# Side-chain swaps in a minibinder against a putative archaeal urease

The target is a putative urease, possibly a single domain of it, from a Nitrosopumilales archaeon. The site is a mostly helical surface bordered by strand and loop, and the 79-residue binder meets it with its first and third helices.

Target sequence: MILINTFVKGDPDVPPITPKFEYDSSSEKIFLNGVNLIKDRLARNLRINLYETLMLYCAYIVSELRSGKTVASIQENANRILSPDKVMIGVPESIRKIVFDVIIDDRSKEIVTFEEPIPIVNYILIHKSEND

Starting binder: MTTKEQAEDTLMKIINLFEEYFKDISRKEKRKVYRELRKNFKKMEKLLKKVKLSSMLEFIYKNYQFLLKGADEEMADEN

All structures and binding effects here are computed, not measured. Each variant is built on and compared with the parent, the best design so far. Swapped residues are always the binder's, and the residues they touch are the target's.

## 1. Position 56

We begin with valine in place of Met56, which reaches from the third helix to Phe21, Glu22, Tyr23, Ser27 and Phe31. With this swap, the binder is predicted to fall far behind the parent. No reliable binding arrangement emerges; perhaps the short, branched valine fills this spot poorly in this setting.

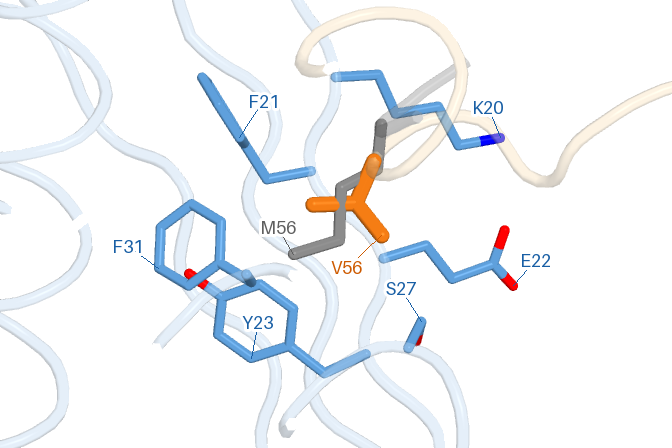
Valine in place of Met56 near target Phe21, Tyr23 and Phe31, with the old side chain gray, the new orange and the target's residues blue. Throughout, dashed lines are the polar contacts of just the one model drawn; some don't hold up in repeat predictions, and the text doesn't count them.

## 2. Position 46

Arginine goes in place of Lys46, a second-helix residue with no lasting target contact. Predicted affinity is essentially retained. Arginine keeps the charge and finds no steady partner either, so the parent stays.

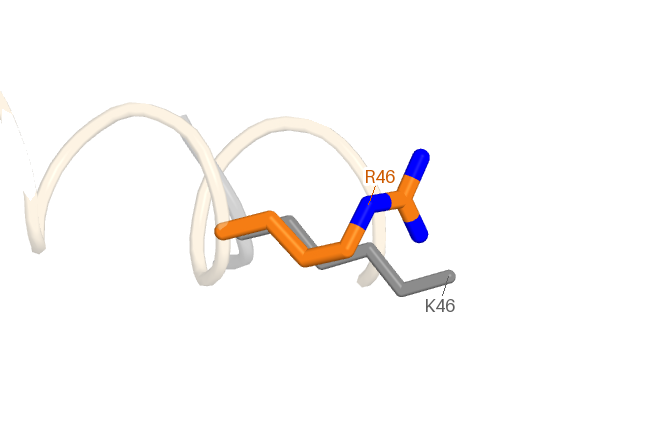
Arginine in place of Lys46, with no target residue near enough to draw.

## 3. Position 22

Next is tyrosine in place of Phe22, a first-helix residue that lies against Arg41 and Leu46 and makes a backbone hydrogen bond to Arg44. In the model, this variant binds far more tightly, and it becomes the parent. The contacts are unchanged and don't explain the gain, though a hydroxyl-bearing ring may suit a patch mixing leucine with arginines.

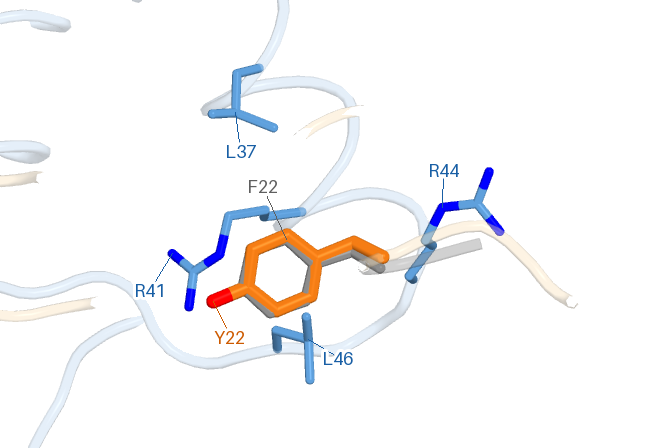
Tyrosine in place of Phe22, beside target Arg41, Arg44 and Leu46.

## 4. Position 59

Glutamate goes in place of Phe59, whose ring nestles among Pro19, Tyr51, Leu54 and Met55. The binder is predicted to underperform the parent badly. The model cannot settle on a placement, probably because a hydrophobic pocket offers a carboxylate nothing to make up for lost water.

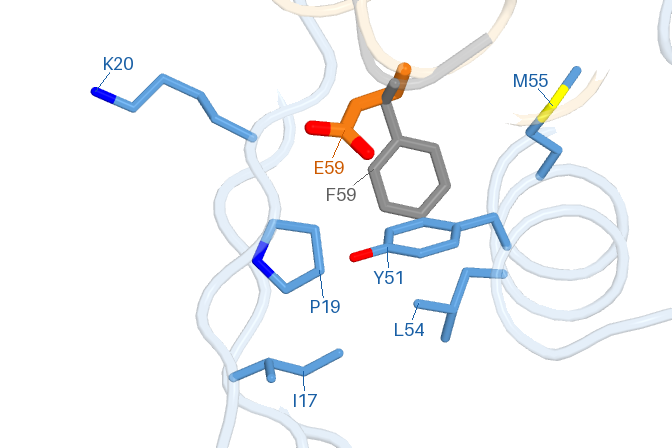
Glutamate in place of Phe59, near target Pro19, Tyr51, Leu54 and Met55.

## 5. Position 56

Here we have glutamine in place of Met56, which in this parent touches Phe21, Ser27 and Phe31. Computed affinity drops sharply. Glutamine stays against Phe21 and hydrogen-bonds to the Glu22 backbone, but loses Ser27 and Phe31. The new bond apparently cannot replace nonpolar packing.

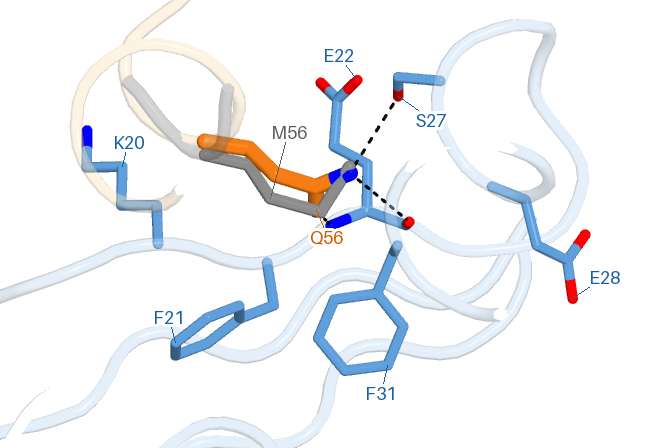
Glutamine in place of Met56, near target Phe21, Glu22 and Phe31.

## 6. Positions 56 and 67

Glutamine in place of Met56 now comes with phenylalanine in place of Leu67, which only grazes Arg41, Asn49 and Glu52. The variant is modelled to bind far more loosely, and yields no dependable complex. Glutamine alone was already costly, so we learn only that phenylalanine does not rescue it.

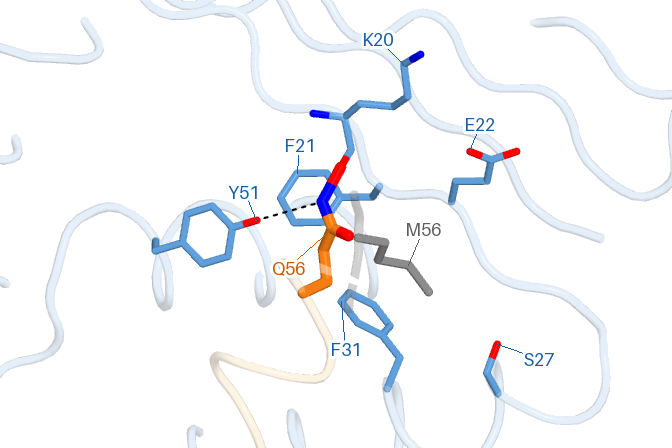
Glutamine in place of Met56, near target Phe21, Ser27 and Phe31.

## 7. Position 22

Glutamate goes in place of Tyr22, whose ring rests on Arg41 and Leu46. The binder is predicted to trail the parent by a wide margin. Glutamate forms salt bridges with Arg41 and Arg44, but the Leu46 contact goes, as does that of binder Phe66 with target Met88. Aromatic packing seems worth more here than charge pairing.

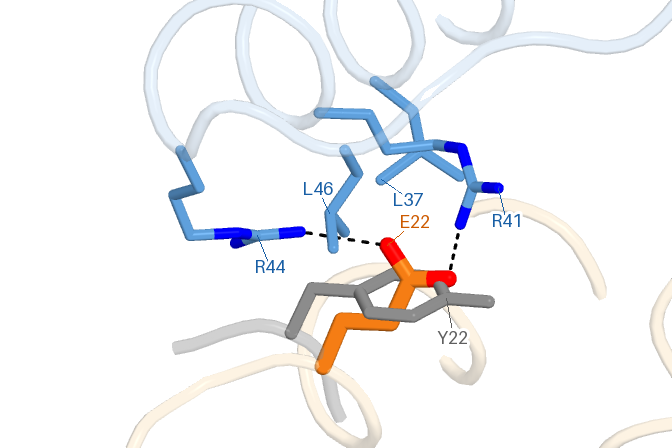
Glutamate in place of Tyr22, beside target Arg41, Arg44 and Leu46.

## 8. Positions 12 and 59

This variant has glutamine in place of Met12, which touches Lys29, Ile30 and Asn33, and tyrosine in place of Phe59, in the pocket by Leu54 and Met55. Predicted affinity is greatly diminished. Gln12 hydrogen-bonds to Asn33 but leaves Lys29 and Ile30, while Tyr59 keeps the pocket contacts and adds Phe21. Lost packing or a buried hydroxyl could be responsible; we cannot separate them.

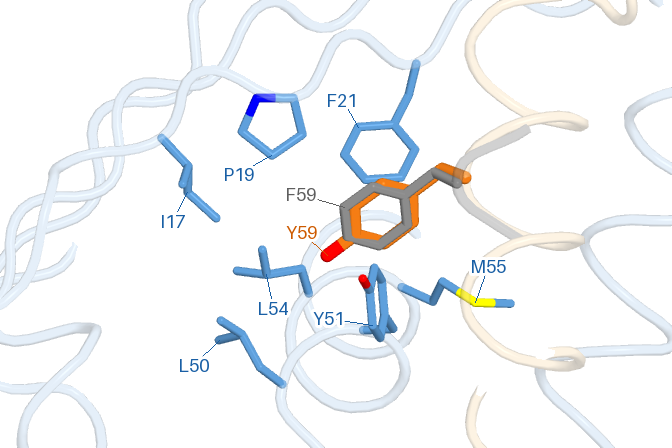
Tyrosine in place of Phe59, among target Pro19, Phe21, Tyr51, Leu54 and Met55.

## 9. Position 19

Phenylalanine goes in place of Glu19, whose negative charge sits close to Asp40. The variant is computed to bind more tightly and becomes the parent. The ring lies across Asn36, Leu37 and Asp40, and binder Phe18 and Leu67 now reach target Leu37 and Arg41, respectively. Relieved repulsion and added packing probably both contribute.

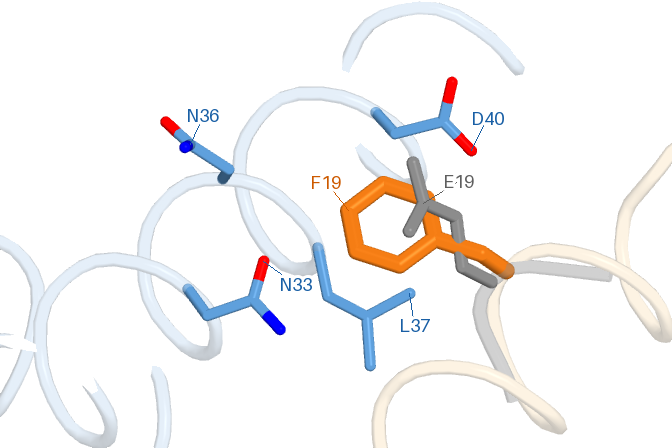
Phenylalanine in place of Glu19, by target Asn36, Leu37 and Asp40.

## 10. Positions 56 and 60

Valine in place of Met56, which spans Phe21, Tyr23, Asp24, Ser27 and Phe31, is paired with methionine in place of Ile60, which touches Phe31 and Met55. The binder is predicted to outbind the parent, and both swaps carry forward.

Val56 contacts Phe21, Glu22, Tyr23 and Phe31, Met60 adds Ile30, and binder Ser55 gains a hydrogen bond to the target's Glu22 backbone. Valine alone fared badly in variant 1, so context matters. The pair may fit better together, but positions 19 and 22 have also changed since then.

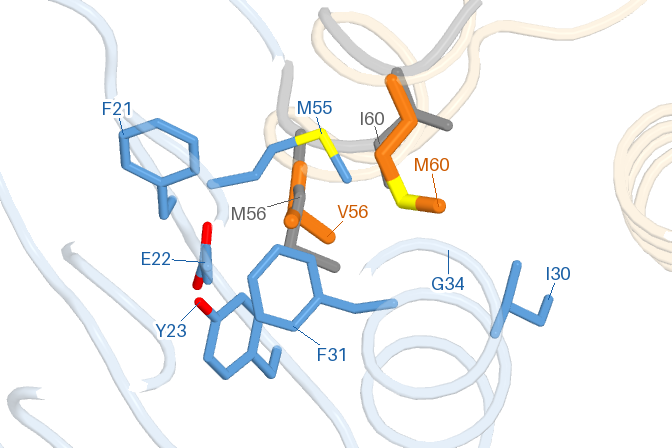
Valine in place of Met56 and methionine in place of Ile60, near target Phe21, Ile30, Phe31 and Met55.

## 11. Positions 11 and 56

Now we have glutamate in place of Leu11, which leans on Ile30, and alanine in place of Val56, next to Phe21 and Phe31. Modelled affinity holds about level, and the parent stays. Glu11 scarcely reaches Ile30. Ala56 loses Phe31 but keeps Phe21 and Tyr23 and makes a backbone-to-backbone hydrogen bond with Glu22, which may compensate.

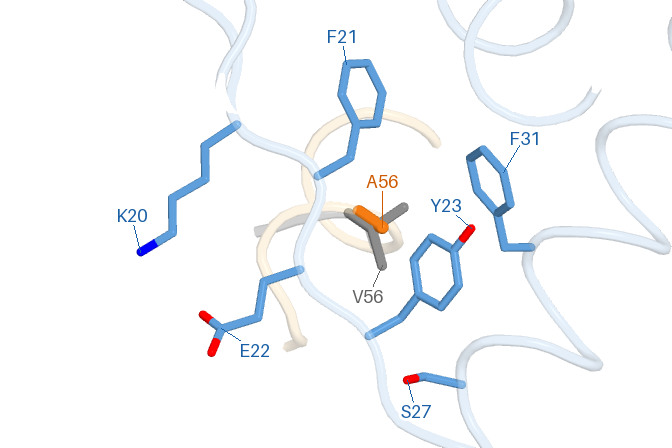
Alanine in place of Val56, near target Phe21, Glu22 and Tyr23.

## 12. Position 60

Glycine goes in place of Met60, which covers Ile30, Phe31 and Met55. The variant is expected to bind much like the parent and is not kept. Glycine only brushes Met55, but binder Leu57 picks up target Phe31, and binder Asn63 picks up target Met55. Neighbors may be covering the gap, which cautions against crediting methionine's packing for variant 10.

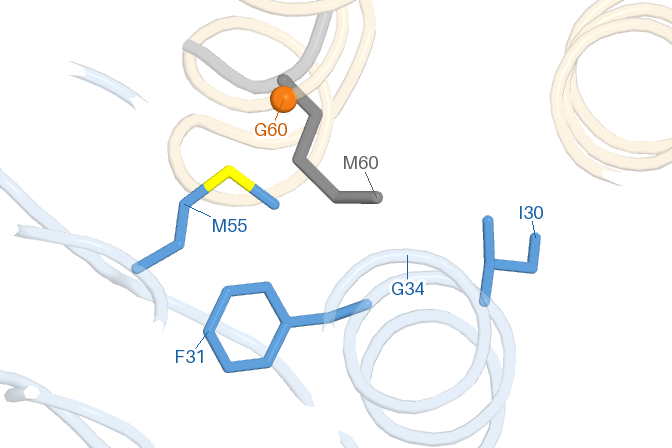
Glycine in place of Met60, near target Ile30, Phe31 and Met55.

## 13. Position 18

With leucine in place of Phe18, which touches Leu37, the binder is predicted to match the parent, which stays. Leucine keeps that contact, so a smaller hydrophobic side chain seems sufficient, despite some contacts lost elsewhere.

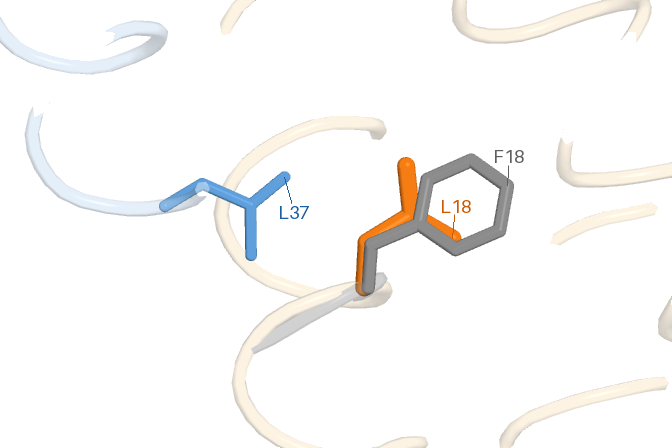
Leucine in place of Phe18, beside target Leu37.

## 14. Position 15

Serine goes in place of Ile15, which sits against Asn33, Gly34 and Leu37. Computed affinity hardly changes, and isoleucine stays. Serine gives up that packing but hydrogen-bonds to Asn33, apparently a fair trade, even though binder Asn16 loses its own bond there.

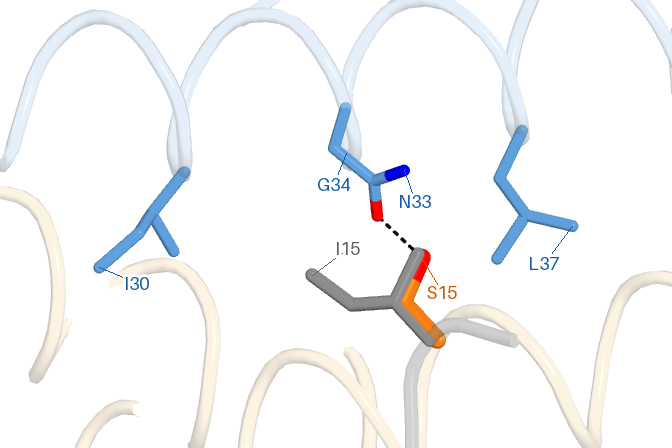
Serine in place of Ile15, near target Asn33, Gly34 and Leu37.

## 15. Position 19

Tyrosine goes in place of Phe19, the ring over Asn36, Leu37 and Asp40. In the model it binds about as tightly as the parent, which we keep. Tyrosine preserves the packing and hydrogen-bonds to the Asn36 and Leu37 backbone, but bonds from binder Asn16 and Tyr22 disappear, possibly cancelling any benefit.

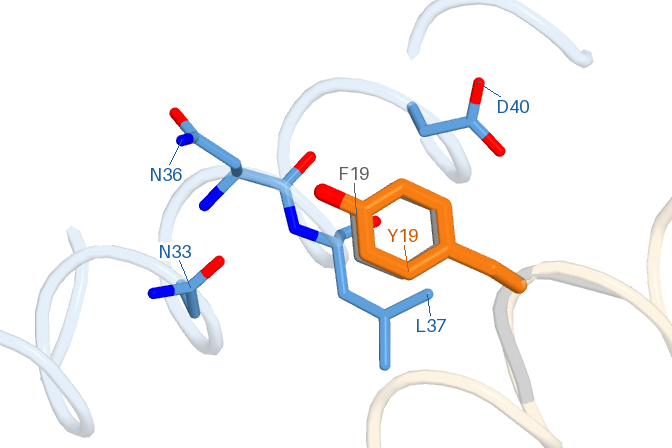
Tyrosine in place of Phe19, by target Asn36, Leu37 and Asp40.

## 16. Position 59

With glutamine in place of Phe59, which contacts Pro19, Phe21, Tyr51, Leu54 and Met55, the binder is predicted to underperform the parent. Glutamine retains only Tyr51, and binder Ser55 loses its hydrogen bonds to the target strand. Even uncharged, a polar side chain seems a poor filler for this pocket.

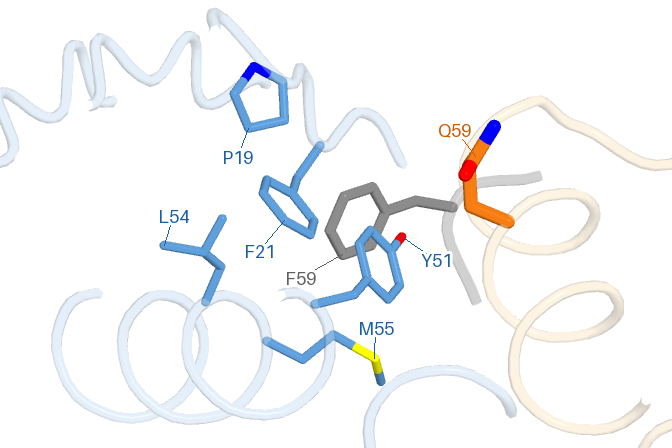
Glutamine in place of Phe59, near target Phe21, Tyr51 and Met55.

## 17. Positions 63 and 67

Tyrosine goes in place of Asn63, which hydrogen-bonds to Asn49 and touches Tyr51 and Glu52, and glutamate in place of Leu67, which rests on Arg41. Predicted affinity falls steeply. Tyr63 bonds to Glu52 but leaves Asn49 and Tyr51, while Glu67 forms a salt bridge with Arg41. The first helix also loses packing around target Asn36 and Leu37, suggesting the binder has shifted. Either swap could be responsible.

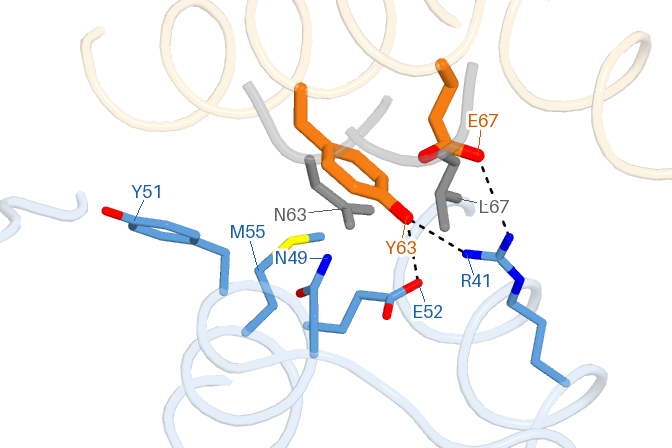
Tyrosine in place of Asn63 and glutamate in place of Leu67, near target Arg41, Asn49 and Glu52.

## 18. Position 8

Serine goes in place of Glu8, which touches Ile30. The variant is modelled to bind about like the parent and is not adopted. Serine hardly reaches Ile30, so this peripheral contact probably contributes little.

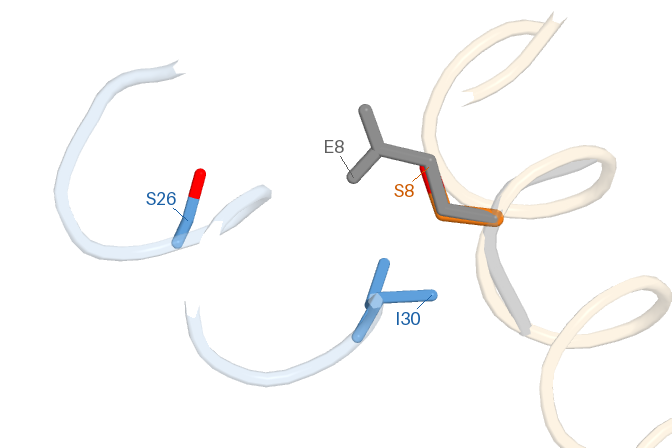
Serine in place of Glu8, near target Ser26 and Ile30.

## What this target wants

The best design is variant 10, carrying Phe19, Tyr22, Val56 and Met60. It has a confidently modelled interface and is predicted to bind far better than the start.

Final binder: MTTKEQAEDTLMKIINLFFEYYKDISRKEKRKVYRELRKNFKKMEKLLKKVKLSSVLEFMYKNYQFLLKGADEEMADEN

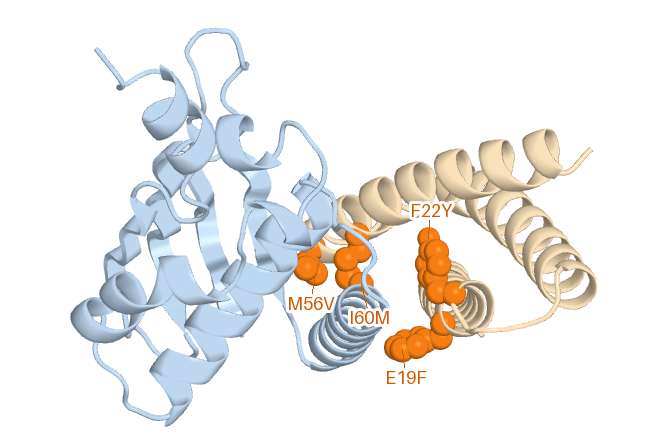
The final complex, with the target pale blue, the binder pale orange and side chains that differ from the start as orange spheres.

The predictions favor rings at three binder positions: phenylalanine at 59, in the pocket lined by target Pro19, Phe21, Tyr51, Leu54 and Met55; tyrosine at 22, against target Arg41 and Leu46; and phenylalanine or tyrosine at 19, over target Leu37 and Asp40. At 56 they favor a nonpolar side chain, with a size that depends on the surrounding sequence. Binder positions 8, 15, 18, 46 and 60 each tolerate the swap tried.

They disfavor glutamate or glutamine at 59, glutamine at 56, and glutamate at 19 or 22. Met12, Asn63 and Leu67 are worth keeping, although they were changed only in pairs. On this surface, a new salt bridge or hydrogen bond is not predicted to repay lost packing at the key positions.